# Tuning a minibinder against a Streptomyces acyl carrier protein

The starting design is a 93-residue minibinder that rests its first and third helices against an acyl carrier protein from Streptomyces. Helix 1 presents many basic side chains to a largely acidic surface, while helix 3 lays aromatic rings over a hydrophobic patch.

Target sequence: MKSEQSVHQALVALLDRTVEDLAPADIEWDSDLKDDLDIDSLARLEVIAAIEEHWSIKVPEEDAEELHTVRQTVDYIIEATNTPA

Starting binder: SSEEERKRRRQEKMRPIRRILLKALDKDGPFSPEDLYEQLEREIRKFKSREDRLSLRRVLEYFIKWLEKEGTKIAEEIAKVLRELIKKFFESQ

Structure prediction before any mutation:
Amino acid sequence: MKSEQSVHQALVALLDRTVEDLAPADIEWDSDLKDDLDIDSLARLEVIAAIEEHWSIKVPEEDAEELHTVRQTVDYIIEATNTPA
Amino acid sequence: SSEEERKRRRQEKMRPIRRILLKALDKDGPFSPEDLYEQLEREIRKFKSREDRLSLRRVLEYFIKWLEKEGTKIAEEIAKVLRELIKKFFESQ
Repeated sequence: MKSEQSVHQALVALLDRTVEDLAPADIEWDSDLKDDLDIDSLARLEVIAAIEEHWSIKVPEEDAEELHTVRQTVDYIIEATNTPA
Repeated sequence: SSEEERKRRRQEKMRPIRRILLKALDKDGPFSPEDLYEQLEREIRKFKSREDRLSLRRVLEYFIKWLEKEGTKIAEEIAKVLRELIKKFFESQ
């Protein structure tokens, strides 16, 4: 089982790699990926692909569209790794 | 770690590709599929390892799906260029 802390750390590193000029300290649990972190539409798809690769999961488009905050994304990853499709 | 550094370098190679695509979508002037193809081809050639190329193909397929959902003529033309590039680099014999 993946701990909340380990998933959060990995997601922050992934976001830092994807978004130029994003400081890890500015990535908060309630940060909105689009509005607070400036993740554009193509970068979002790159983030989703990276999540799928890192955790070996699939994120259907309808699920990806509901991932607005860091917290929502961490919660999704934890649930998806416990119930692989 | 070396895996994290490899992923960072891969994502740095993705940034020019994403920038080229966003610029093409935002352009007010005439669209040149040939110019777009050549720009993207040069960047795609930078992905050399098998792992980087598979990751790139997956990301490009997500971009195509998103572009086709947008439904604009320019987005469809960009998607066609991406499909040609996938055929050249990932379906070649």

All structures and binding effects here are computed predictions, and experiments might show something different. Each mutant is built on the parent sequence, the best design so far, and compared with it. Residues belong to the binder unless described as the target's.

## p.Arg15Glu

Arg15, in helix 1, hydrogen-bonds to the backbone of target Arg17 and lies against target Glu20. Glutamate here is predicted to be severely damaging. The mutant has no reliable binding pose, plausibly because it puts one acid beside another.

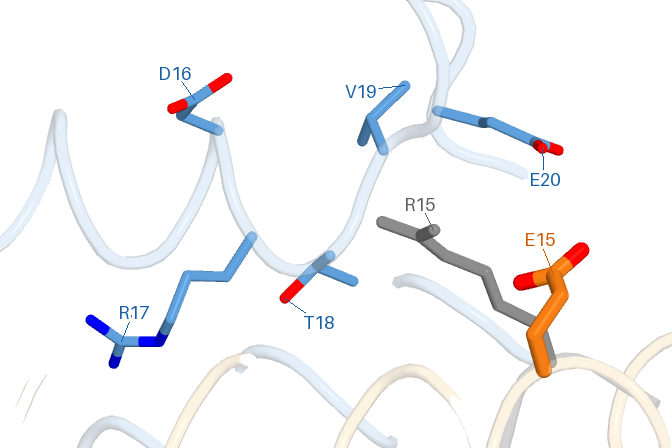
p.Arg15Glu overlaid on the parent's pose, with the old side chain gray, the new one orange and target residues Asp16 to Glu20 blue. Only one of the repeated predictions is pictured each time, with dashes for its possible hydrogen bonds; only those that persist from model to model count as bonds in the text.

## p.Lys69Ile

Lys69, in helix 3, forms salt bridges with target Glu61 and Glu65. Isoleucine is expected to reduce affinity sharply. No convincing complex emerges, probably because a short hydrocarbon cannot pair with either acid.

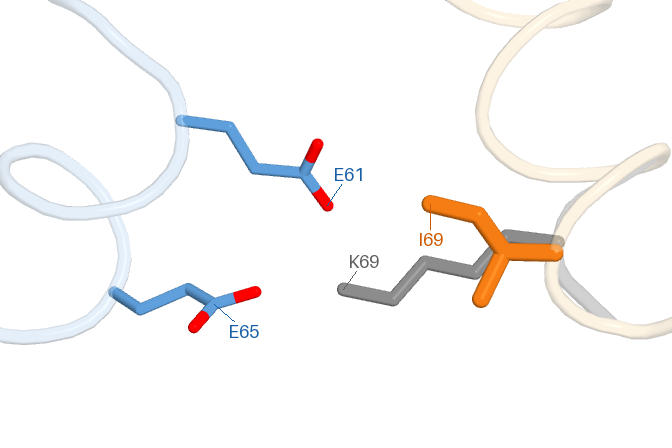
p.Lys69Ile overlaid on the parent's pose, near target Glu61 and Glu65.

## p.Arg10Asn

Arg10 pairs with target Glu53 from helix 1. Replacing it with asparagine is predicted to be tolerated, without improving on the parent sequence. Asn10 makes no lasting target contact, suggesting that this salt bridge is dispensable.

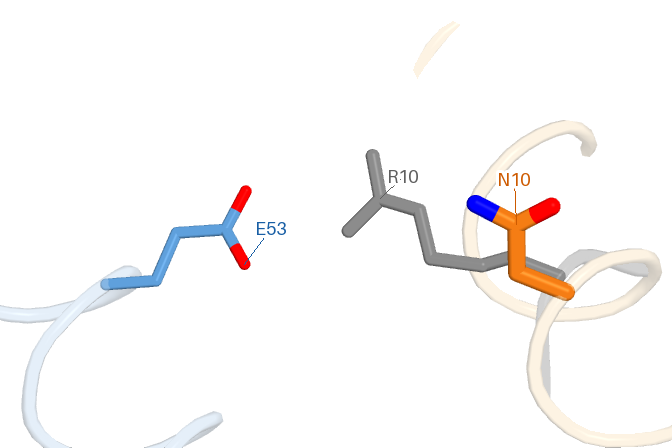
p.Arg10Asn beside target Glu53.

## p.Arg10Gln

Glutamine now replaces the same partner of target Glu53. This mutation is predicted to weaken binding, and the pose becomes uncertain. Since asparagine also gives up the salt bridge, the contacts do not explain the difference.

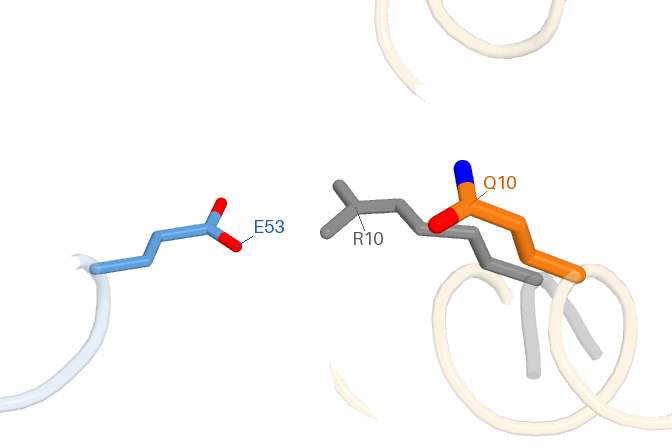
p.Arg10Gln beside target Glu53.

## p.Phe63Met

Phe63, in helix 3, rests on target Leu42 and Leu45. Methionine is predicted to destabilize the complex. It reaches only target Leu45, and Leu21 also loses touch with target Leu42. Although Tyr62 gains contacts, a flexible chain probably covers this patch less well than a ring.

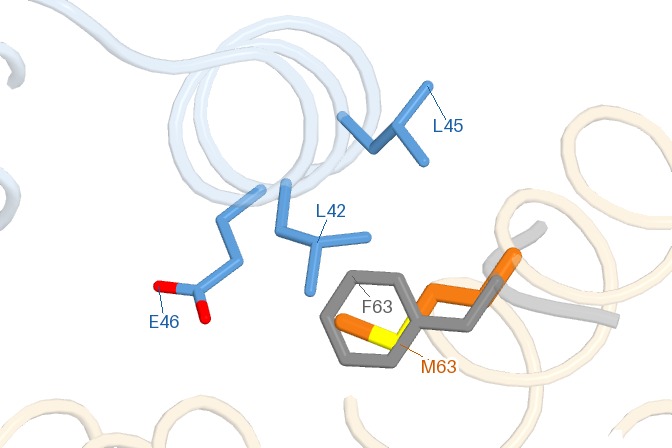
p.Phe63Met with target Leu42, Leu45 and Glu46.

## p.Arg19Ser

Arg19, in helix 1, only grazes target Glu20. With serine, binding is predicted to weaken greatly, and no dependable pose remains. So slight a contact hardly explains the loss, though longer-range attraction to the acidic target may contribute.

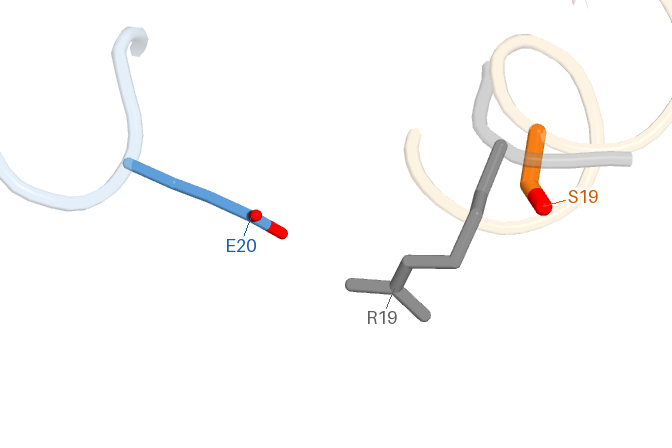
p.Arg19Ser near target Glu20.

## p.Arg8Asn

Early in helix 1, Arg8 forms a salt bridge with target Asp16 and leans on target Arg17. Asparagine is expected to reduce affinity. The binder's placement becomes unclear, perhaps because the amide lacks arginine's reach and charge.

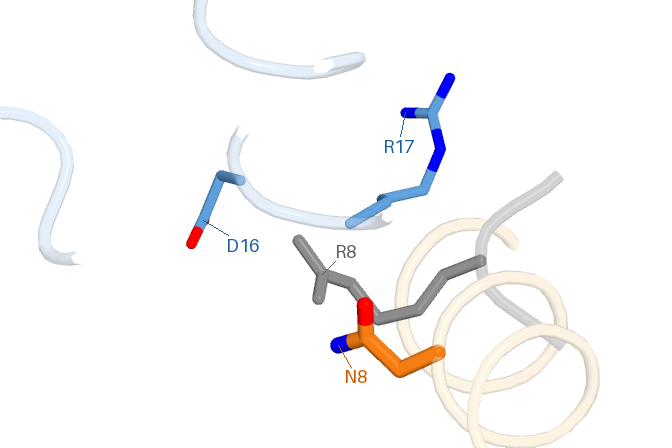
p.Arg8Asn with target Asp16 and Arg17.

## p.Ser55His

Ser55, in helix 3, sits just within reach of target Glu53. Histidine is predicted to be advantageous. It settles against target Ala49 and Ala50, while Gln11 gains a hydrogen bond to target Glu46 and Arg8 loses its contacts. The ring likely fills space left by the small alanines. This mutant becomes the parent sequence.

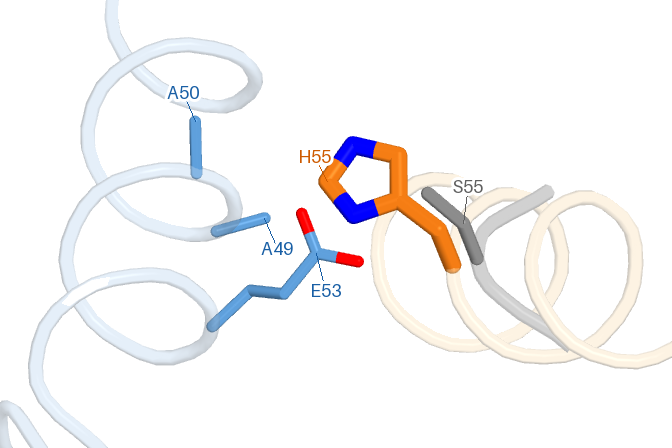
p.Ser55His with target Ala49, Ala50 and Glu53.

## p.Lys7Tyr

Lys7, in helix 1, lies against target Arg17, bringing two positive charges close. Tyrosine is predicted to destabilize the complex severely, leaving no trustworthy pose. The contacts offer no clear reason, though the ring may fit poorly or overall positive charge may outweigh local repulsion.

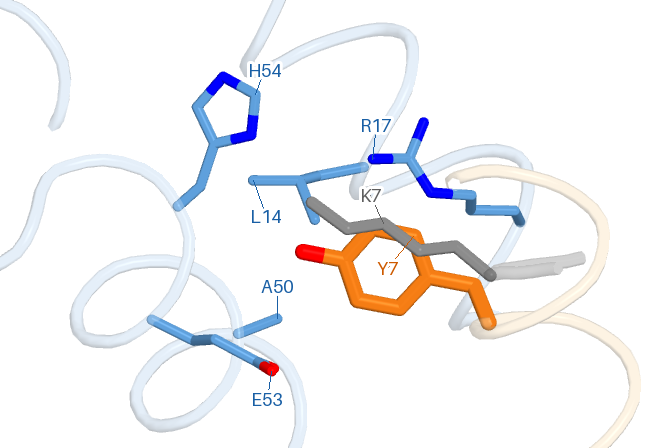
p.Lys7Tyr among target Leu14, Arg17, Ala50, Glu53 and His54.

## p.Arg15Glu with His55 present

In this parent sequence, Arg15 still meets target Glu20 and the backbone of target Arg17. Glutamate is again predicted to be highly damaging. This time a pose shows Glu15 near target Glu20, supporting repulsion as the cause. Arg18 also loses its salt bridge to target Asp40.

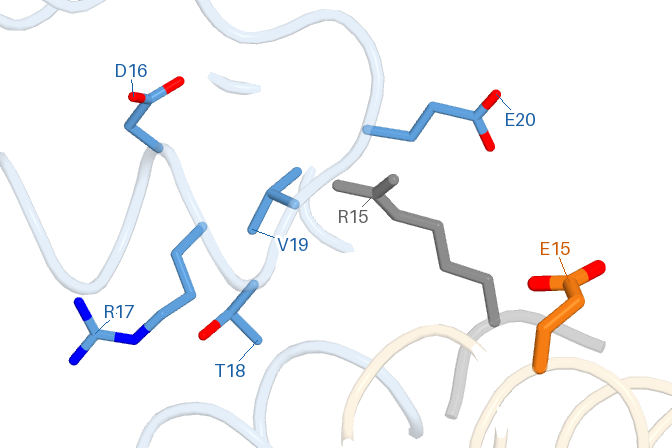
p.Arg15Glu alongside target residues Asp16 to Glu20.

## p.Arg18Leu

From helix 1, Arg18 bridges target Asp40 and Glu46, hydrogen-bonds to the backbone of target Thr18 and touches target Leu42 and Ala43. Leucine is predicted to weaken binding. It keeps only the contacts with target Leu42 and Ala43, so packing alone apparently cannot replace the polar network.

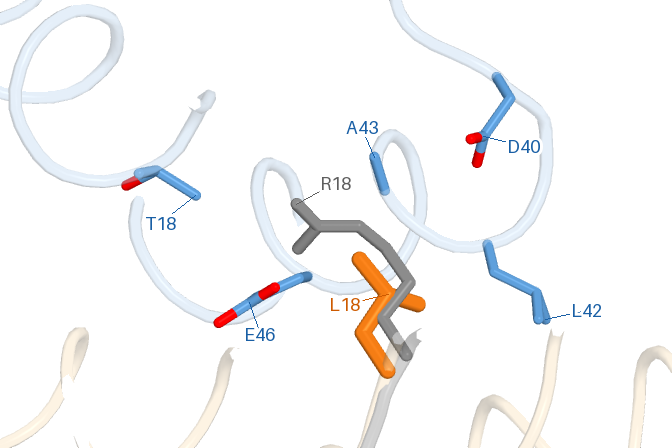
p.Arg18Leu amid target Thr18, Asp40, Leu42, Ala43 and Glu46.

## p.Val59Phe

Val59, in helix 3, lightly brushes target Glu46 and Ala49. Enlarging it to phenylalanine is expected to reduce affinity greatly. The ring reaches target Leu45 and Glu46, but Arg18 loses target Asp40 and Ala43, and Phe63 loses target Glu46. The added bulk probably displaces useful neighbors.

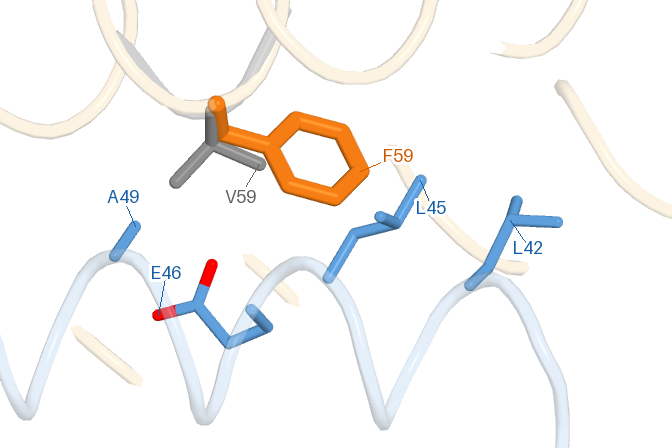
p.Val59Phe with target Leu42, Leu45, Glu46 and Ala49.

## p.Glu4Asp

Glu4, near the start of helix 1, has only glancing contact with target Arg17. Aspartate is predicted to be neutral, and the parent sequence stays. Asp4 is equally peripheral and keeps the charge, which may explain why little changes, although Arg8 regains its bridge to target Asp16.

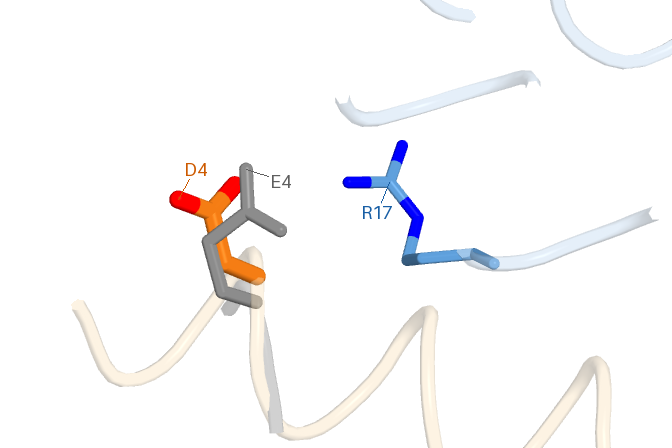
p.Glu4Asp near target Arg17.

## p.Tyr62Leu

Tyr62, in helix 3, covers target Leu45, Ile48 and Ala49, and both touches and hydrogen-bonds to target Glu52. Leucine is predicted to strengthen binding substantially. It keeps the hydrophobic contacts and lets go of target Glu52, suggesting that a compact aliphatic fit matters more here than the hydrogen bond. Leu62 joins His55 in the parent sequence.

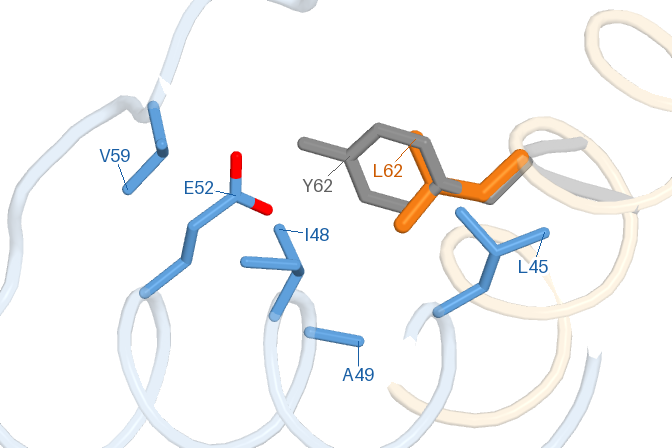
p.Tyr62Leu with target Leu45, Ile48, Ala49 and Glu52.

## p.Arg58Lys

The binder's Arg58, in helix 3, forms a salt bridge with target Glu52 near the target's own Lys58. Lysine is predicted to be very damaging. It holds no stable target contact, and His55 slips off target Ala49 and Ala50. Arginine's broad, forked tip may help position this stretch of helix.

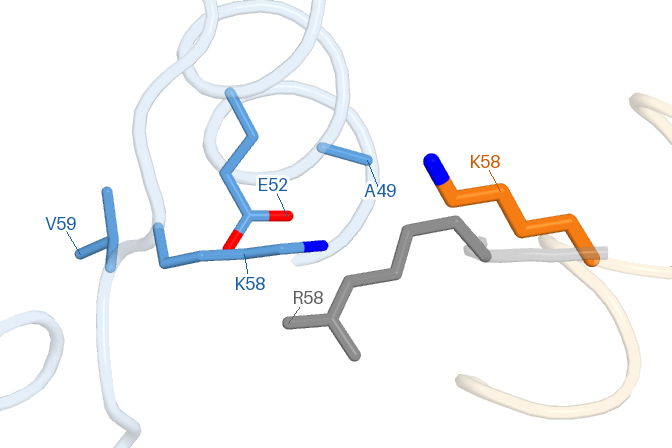
p.Arg58Lys facing target Ala49, Glu52, Lys58 and Val59.

## p.Lys80Glu

Lys80 sits in helix 4 with no persistent target contact. Reversing its charge is expected to leave affinity about the same. Glu80 is likewise unengaged, probably too distant to matter, and is not carried forward.

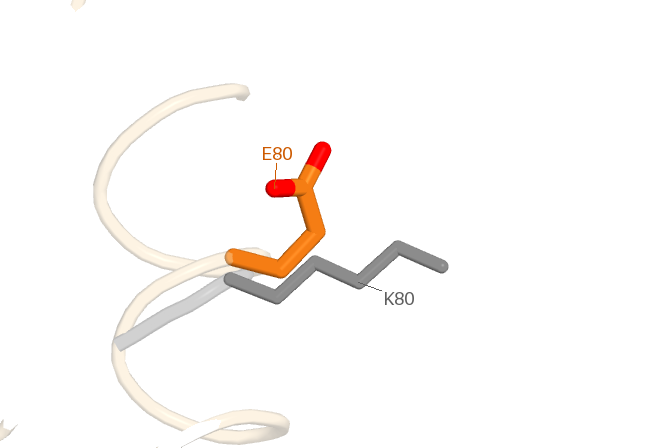
p.Lys80Glu, with no target residue close enough to show.

## p.Phe63Tyr

Phe63 now lies against target Leu42, Leu45 and Glu46. Tyrosine is predicted to stabilize the complex. It preserves that packing and adds a hydrogen bond to target Glu46, while His55 gains contact with target Glu53. Keeping the ring that methionine lacked while adding a donor likely explains the gain. Tyr63 enters the parent sequence.

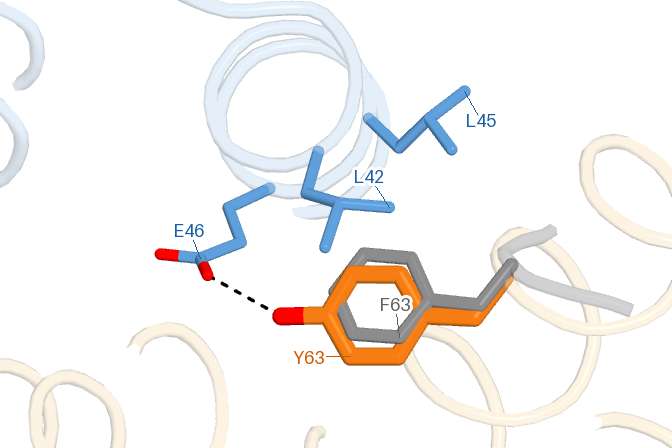
p.Phe63Tyr with target Leu42, Leu45 and Glu46.

## p.Ser32Thr

Ser32 lies in a loop and has no regular partner on the target. Threonine is predicted to be tolerated, with no gain, so the parent sequence stands. Thr32 also stays clear of the target, presumably leaving its extra methyl group little to do.

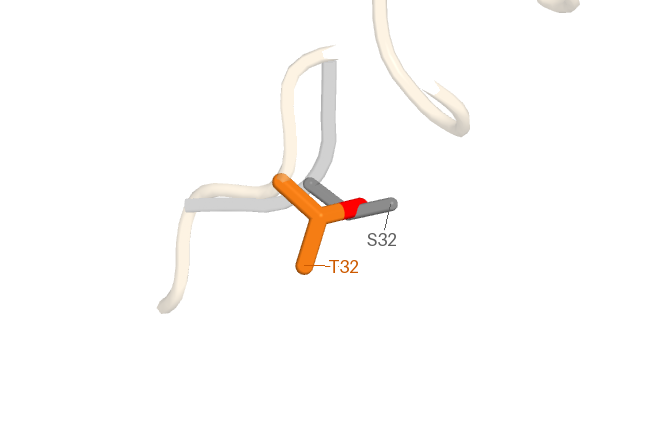
p.Ser32Thr, with no target residue near enough to draw.

## p.Arg58Lys with Tyr63 present

The binder's Arg58 still pairs with target Glu52, close to target Lys58. Once more, lysine is expected to reduce affinity steeply. Here it keeps the salt bridge, yet Gln11, Arg18 and His55 lose links to target Glu46, Asp40 and Ala50, respectively. Both lysine mutants suggest that arginine's shape supports the wider interface in a way charge alone cannot.

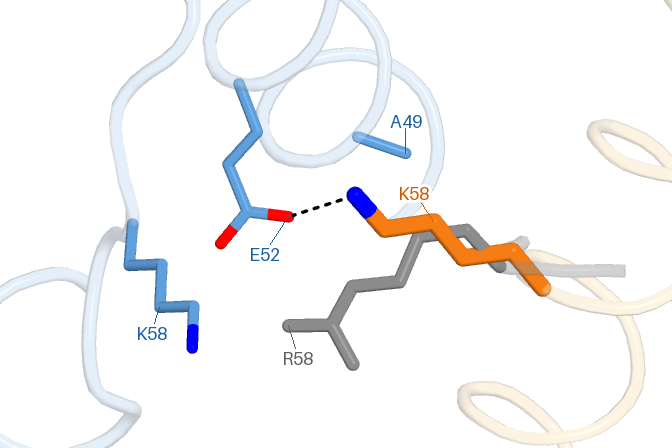
p.Arg58Lys facing target Ala49, Glu52 and Lys58.

## The resulting design: p.Ser55His + p.Tyr62Leu + p.Phe63Tyr

The best design carries three mutations, all in helix 3. It has a confidently modelled interface and is predicted to bind far more strongly than the starting design.

Final binder: SSEEERKRRRQEKMRPIRRILLKALDKDGPFSPEDLYEQLEREIRKFKSREDRLHLRRVLELYIKWLEKEGTKIAEEIAKVLRELIKKFFESQ

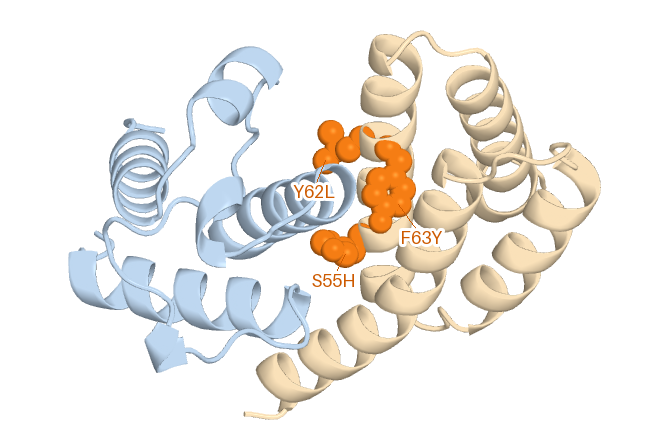
The whole final complex, with the target pale blue, the binder pale orange and the side chains changed by p.Ser55His + p.Tyr62Leu + p.Phe63Tyr as orange spheres.

## What this target wants from a binder

The predictions favor a closely fitted cover for the target's hydrophobic patch. That means histidine at binder position 55 over target Ala49 and Ala50, compact leucine at 62 against target Leu45, Ile48 and Ala49, and a ring at 63, preferably a tyrosine that can hydrogen-bond to target Glu46. Leu21, Leu22 and Trp66 also cover target Leu42, though no mutant tests them.

Around that patch, the predictions favor long, basic side chains facing the target's acids: Arg8 near target Asp16, Arg15 and Arg19 near target Glu20, Arg18 between target Asp40 and Glu46, and Lys69 by target Glu61 and Glu65. Binder position 58, opposite target Glu52, prefers arginine even to lysine.

The changes to avoid, by these predictions, are an acid at binder position 15, bulky rings at 7 or 59, glutamine at 10, and neutral replacements for those basic residues. Positions 4, 32 and 80, at or beyond the edge of the interface, appear indifferent to the mutations tried.